# Minibinder variants against the acyl-CoA thioester hydrolase YbgC

Target, YbgC from Oceanospirillales: MADRVFNWPVRVYYEDTDAGGIVYYVNYLKFMERARTEYLRSLGFDQQALMHDGILFVVRNTAIEYLKPARLDDALDVTVSLSRRGRAGFDMVQSIWRDGEELCKSRVSIACVSANSLKPVGLPVNIRQAMLLSSQDAPSDA

Starting binder: MVEVREVKPGLYAVRVVMPDPEPERPPGMPDEEAPRISRRLFYPAFIERRDGRLVLDLIADSEAEARRAARIAEALARRLAR

Computed backbone of the complex, before any changes:
Amino acid sequence: MADRVFNWPVRVYYEDTDAGGIVYYVNYLKFMERARTEYLRSLGFDQQALMHDGILFVVRNTAIEYLKPARLDDALDVTVSLSRRGRAGFDMVQSIWRDGEELCKSRVSIACVSANSLKPVGLPVNIRQAMLLSSQDAPSDA
Amino acid sequence: MVEVREVKPGLYAVRVVMPDPEPERPPGMPDEEAPRISRRLFYPAFIERRDGRLVLDLIADSEAEARRAARIAEALARRLAR
Repeated sequence: MADRVFNWPVRVYYEDTDAGGIVYYVNYLKFMERARTEYLRSLGFDQQALMHDGILFVVRNTAIEYLKPARLDDALDVTVSLSRRGRAGFDMVQSIWRDGEELCKSRVSIACVSANSLKPVGLPVNIRQAMLLSSQDAPSDA
Repeated sequence: MVEVREVKPGLYAVRVVMPDPEPERPPGMPDEEAPRISRRLFYPAFIERRDGRLVLDLIADSEAEARRAARIAEALARRLAR
């Protein structure tokens, strides 16, 4: 489970930075949220379509450590790994890297809820399966 | 070794398999080579360590993009395998 890592590349733009060219601390959370969105999309799950079907994913909590600043024009890798899979939610570990240097890391707990009631509901079976069956068989030697 | 596969209608995986330069590294910390390919091509990617190899699936949302990414990824992977 922790063997698979999703990577989402990000370029830091002017809008992400303060006057000194340093990324605002809240924008690291934005990058991480977008990476989680792209993780689901890359598994075939559009969050807008899921919401239309009455399912929302909400962050229950997050813990984040800021280690080193990201700067204007940096090329970043934003990673996503599952650390816990539950029936009505999941936990993720995420990091932001600049060419092998870790700038920021976090743990995120996510709940699956009804869009109508905001109460917990089970994670759809197809999403749960996609998270379990994360890799393809190795390419053939033929 | 680069292969293109349609995993769902409109969703393509470009699979790149390369040697794992640090096969003893603990899981959860990707090797720099696989993230470098994802970053260089600007495609999201799943990265996994398997049997002394790094397996990278670049995710594209059109066949044209997948074919373009596959050509570039093949060239990059050949340089890394040397």

All structures, and all gains, losses and neutral effects described here, are computed rather than measured.

## The strand pairing and its surroundings

The first variant changes the binder's M to V at position 1 and I to V at position 47. In the starting design, the initial reference, M1 grazes target P139, and I47 in strand 3 forms a backbone hydrogen bond with target V5. Predicted affinity decreases sharply. No reliable complex is obtained, and the effects of the two shortened side chains cannot be separated.

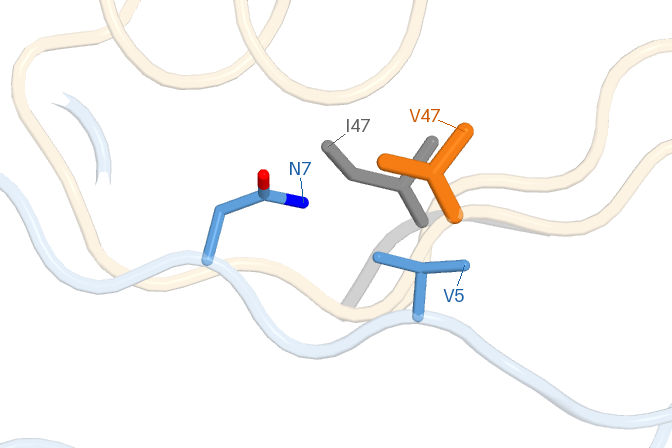
I to V at position 47, with the old side chain gray, the new one orange, and target V5 and N7 blue. Throughout, dashed lines are the polar contacts of just the one model drawn; the text counts only contacts that most of the models share.

A to E at position 45 alters another strand 3 residue, whose backbone pairs with that of target N7. The mutation is expected to hurt greatly, and the binder's placement becomes uncertain. A charged carboxylate may be poorly accommodated beside the paired strands.

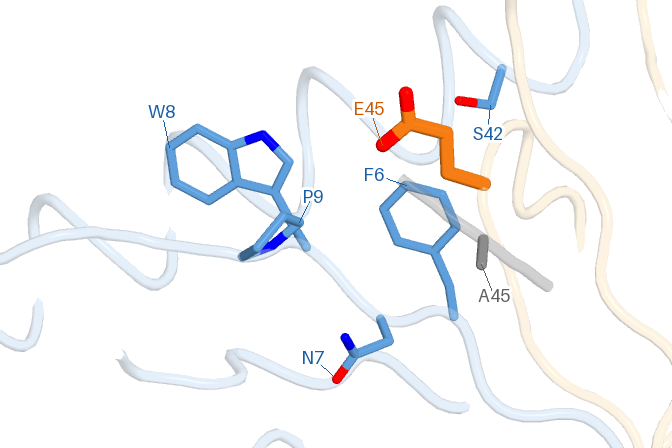
A to E at position 45, overlaid on the reference pose, near target F6, N7, W8 and P9.

R to E at position 15 accompanies R to G at position 39. Binder R15 brushes the target's C-terminal tail, while R39 in helix 1 lies against target A75 and D77 and forms salt bridges with D77 and D99. A large decrease in predicted affinity follows, with no dependable binding mode. Loss of the salt bridges is a likely cause, though position 15 may contribute.

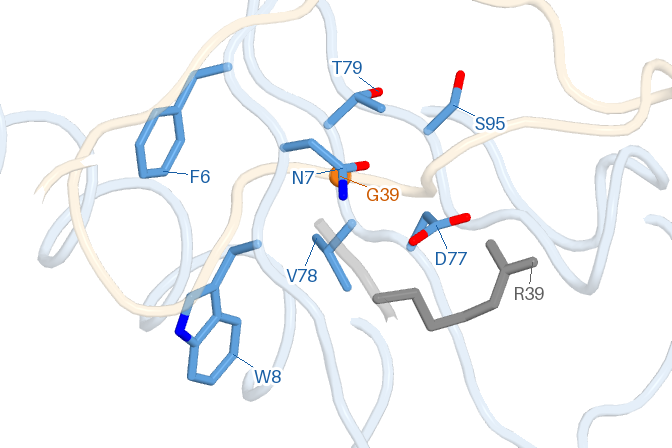
R to G at position 39, overlaid on the reference pose, with target N7, D77 and T79.

I to Y at position 59 replaces a strand 4 residue that rests on S42 in a target helix. Predicted affinity decreases. The complex is poorly defined, but the larger ring may not fit against the helix.

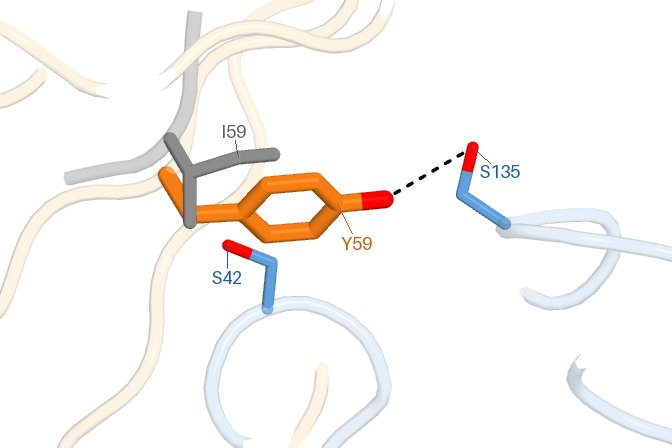
I to Y at position 59, with target S42 and S135.

## Helix 1 and neighboring positions

P to F at position 35 is paired with F to Q at position 42. Binder P35 only skims target N7 and D77, and binder F42, in a loop, contacts target P9 and V10. The pair is expected to help, and this variant becomes the reference. F35 now lies across target N7, D77, T79 and W97, whereas Q42 has no lasting contact. Binder K8 also gains a salt bridge to target D46, and binder L11 reaches target S42. The new ring plausibly covers surface that proline left open, and removing proline may steady the helix, although neither mutation is tested alone.

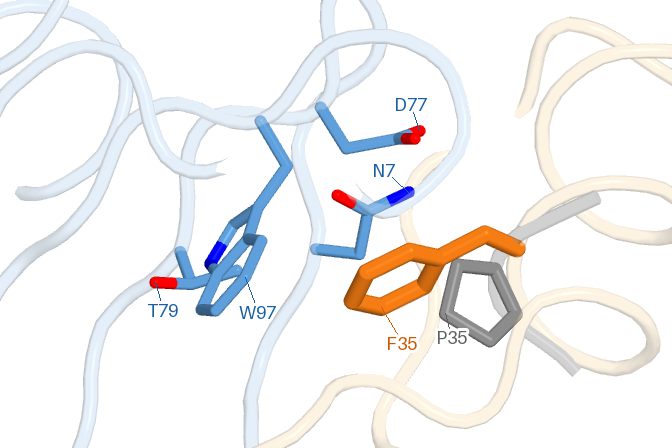
P to F at position 35, with target N7, D77, T79 and W97.

Another variant carries R to A at position 25 and R to Y at position 39. Binder R25 has no persistent target contact, while R39 pairs with the target's aspartates. Predicted affinity decreases steeply, and the binder cannot be placed reliably. Tyrosine supplies bulk without positive charge, which probably makes it a poor partner for this acidic patch.

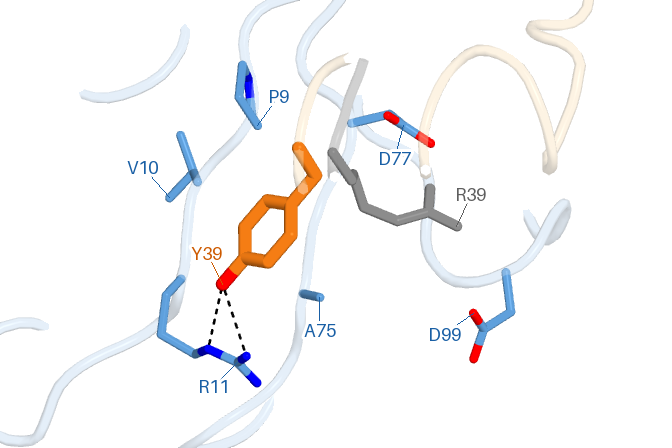
R to Y at position 39, with target A75, D77 and D99.

F to R at position 35 and A to F at position 45 alter the ring beside target W97 and the residue paired with target N7. Predicted affinity is essentially unchanged, so the reference is retained. R35 forms salt bridges with target D77 and D99, and F45 keeps its backbone bond while leaning on N7. Among other shifts, binder S38 loses its hydrogen bond to N7, and binder D57 gains a salt bridge with target R4. The new contacts may offset the lost packing, and bulk at position 45 appears tolerable in this combination.

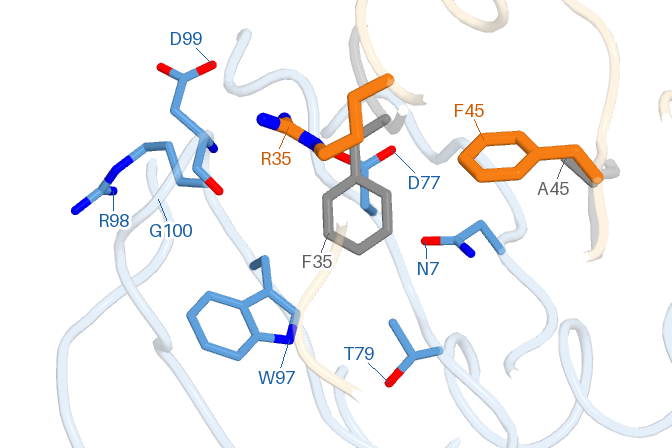
F to R at position 35 and A to F at position 45, with target N7, D77, W97 and D99.

## Around the target helix and acidic patch

P to A at position 26 comes with I to T at position 59. Binder P26 makes no stable target contact, and I59 sits against target S42. Together they are expected to hurt substantially. T59 still meets S42, but binder L11 and F46 no longer do, and binder K8 trades its salt bridge for a hydrogen bond to the backbone of target G44. A smaller, polar residue may loosen this cluster, although losing the loop proline could also matter.

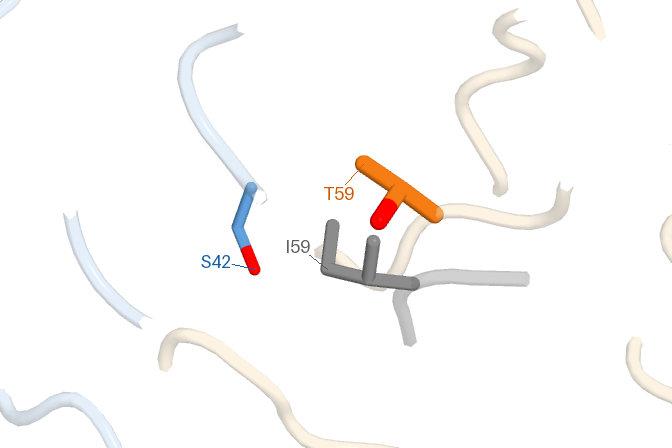
I to T at position 59, with target S42.

Y to E at position 43 changes a loop residue in marginal contact with target P9. Predicted affinity increases, and the mutation is carried into the reference. E43 touches P9 just as lightly, so the contacts do not explain the gain.

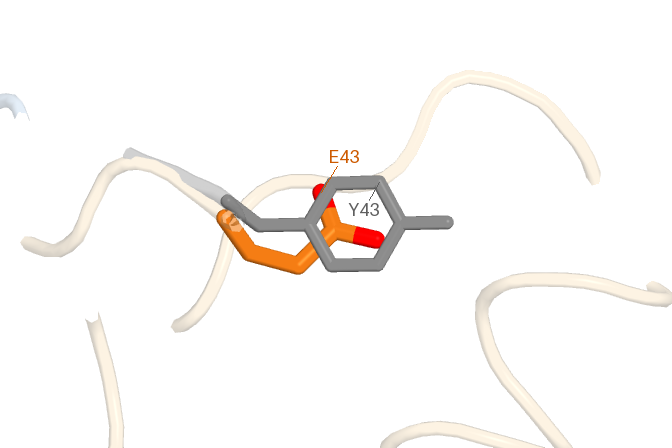
Y to E at position 43, with no target residue near enough to draw.

R to G at position 39, now alone, replaces the arginine that lies against target D77 and forms a salt bridge with it. This is expected to hurt severely, and no convincing complex emerges. As with tyrosine, the missing charge is a likely reason, and glycine may also weaken the helix.

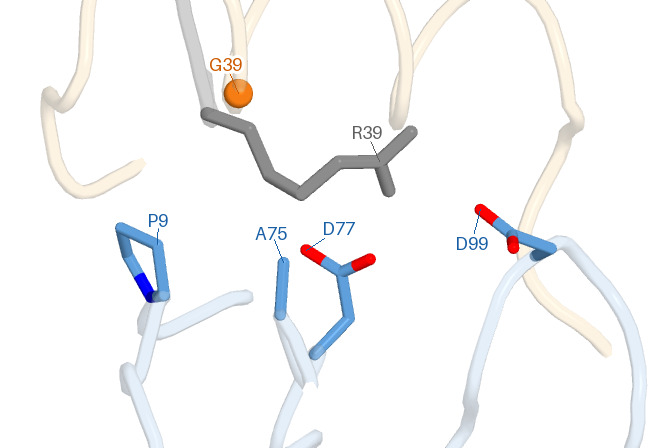
R to G at position 39, with target P9, A75, D77 and D99.

L to R at position 11 affects a strand 2 residue nestled against target S42. Predicted affinity decreases markedly. R11 instead hydrogen-bonds to the backbone of target R41, apparently a poor exchange for leucine's compact, nonpolar packing.

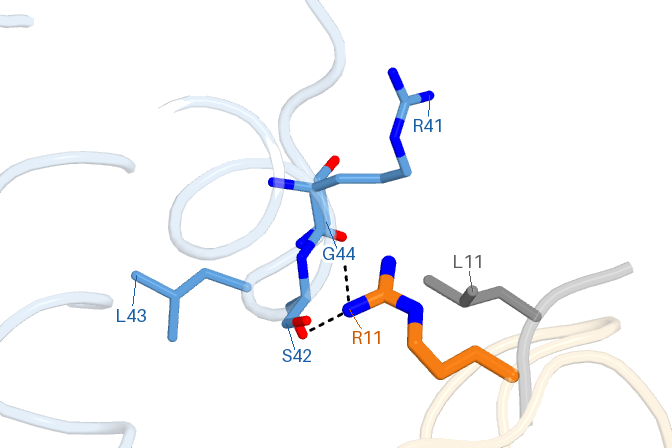
L to R at position 11, with target R41, S42, L43 and G44.

## The target's sheet and flanking contacts

F to T at position 35 is combined with A to S at position 45. Binder F35 covers target N7, D77, T79 and W97, and A45 pairs with the N7 backbone. The result is a large decrease in predicted affinity. S45 preserves the pairing, but T35 reaches only D77, and binder S38 loses its bond to N7. Threonine is probably too small to replace the ring, though the serine may share responsibility.

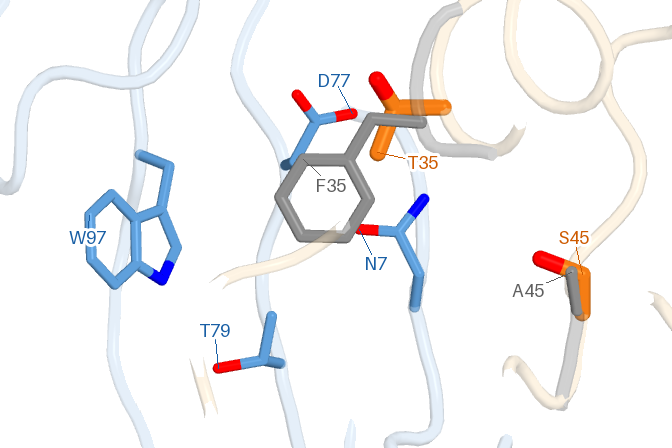
F to T at position 35 and A to S at position 45, with target N7, D77, T79 and W97.

F to T at position 35 appears again, with M to S at position 29. Both original residues meet target W97, the methionine only faintly. This combination is also expected to hurt greatly, and its binding geometry is unresolved. The shared threonine points toward position 35 without isolating it.

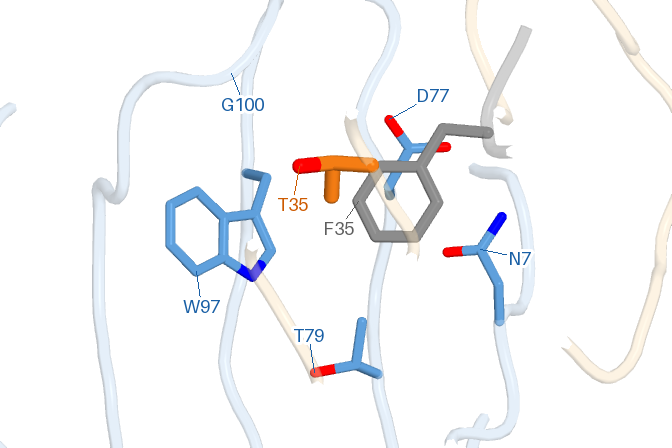
F to T at position 35, overlaid on the reference pose, with target N7, D77, T79 and W97.

P to S at position 30 and S to L at position 38 replace, respectively, a loop residue resting on target W97 and a helix residue hydrogen-bonded to target N7. Predicted affinity decreases strongly, leaving no trustworthy model of the complex. Serine offers tryptophan less nonpolar surface, and a leucine side chain cannot hydrogen-bond, so either mutation could be responsible.

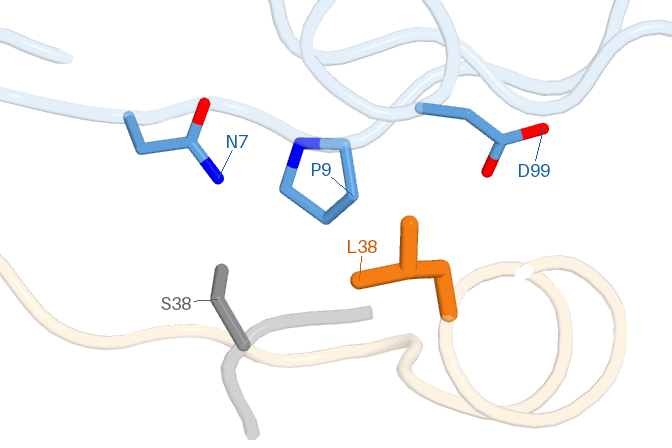
S to L at position 38, overlaid on the reference pose, with target N7, P9 and D99.

K to L at position 8 joins F to L at position 46. Binder K8 hydrogen-bonds to the backbone of target G44 and forms a salt bridge with target D46, while binder F46 sits among target R4, F6, Y39, S42 and L43. The mutations are expected to hurt considerably, and the binder has no well-defined placement. Leucine cannot reproduce lysine's polar contacts and may underfill the space around the ring.

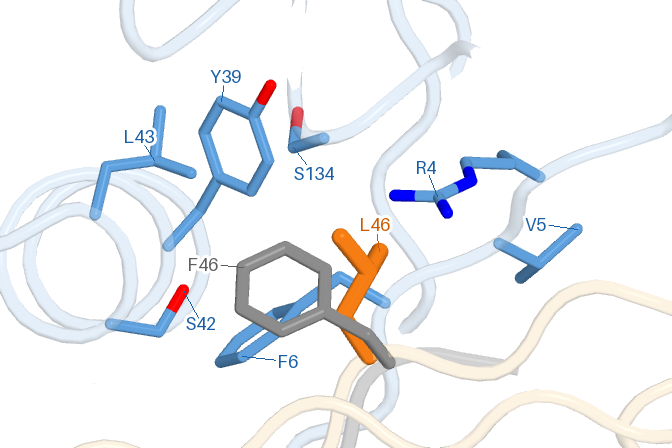
F to L at position 46, with target R4, F6, Y39, S42 and L43.

E to K at position 32 is made with E to L at position 43. Binder E32 contacts target G100, and binder E43 grazes target P9. Predicted affinity increases, making this variant the reference. The new residues keep the same contacts, which leaves the gain unexplained, although lysine may suit the nearby target D99 better than glutamate does.

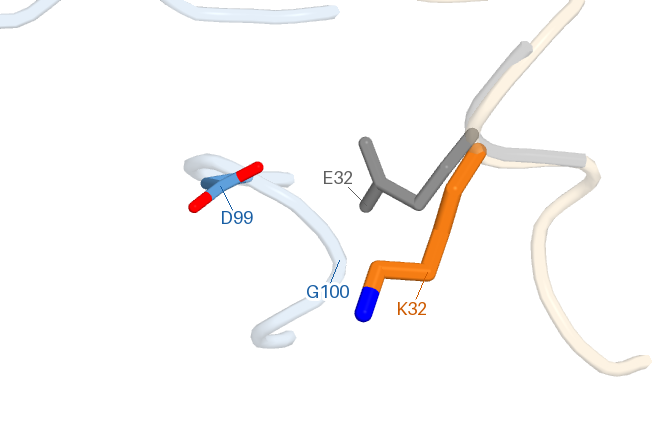
E to K at position 32, with target D99 and G100.

## The whole interface

The best design is this last variant, whose predicted affinity is far above that of the start. It differs from the start by carrying K32, F35, Q42 and L43.

Final binder: MVEVREVKPGLYAVRVVMPDPEPERPPGMPDKEAFRISRRLQLPAFIERRDGRLVLDLIADSEAEARRAARIAEALARRLAR

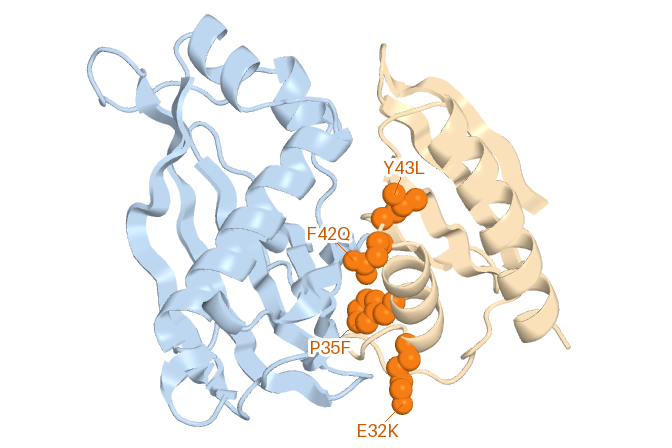
The final complex, with the target pale blue, the binder pale orange, and side chains that differ from the start as orange spheres.

The predictions favor a binder strand whose backbone pairs with target N7 and V5 through A45 and I47. Next to it, they favor nonpolar packing, with binder F46 between target F6 and the target helix, and binder L11 and I59 against target S42. Binder K8 adds a hydrogen bond to target G44.

On helix 1, they favor positively charged R39 opposite target D77, a small hydrogen-bonding residue at position 38 for target N7, and a large side chain at position 35. Phenylalanine there reaches target W97, and arginine is comparable when accompanied by F45. Binder positions 42 and 43 need little direct contact.

Single mutations argue against glycine at binder position 39, glutamate at 45, arginine at 11 and tyrosine at 59. With less certainty, paired mutations argue against tyrosine at 39, leucine at 38 and smaller side chains at 35, 46, 47 and 59.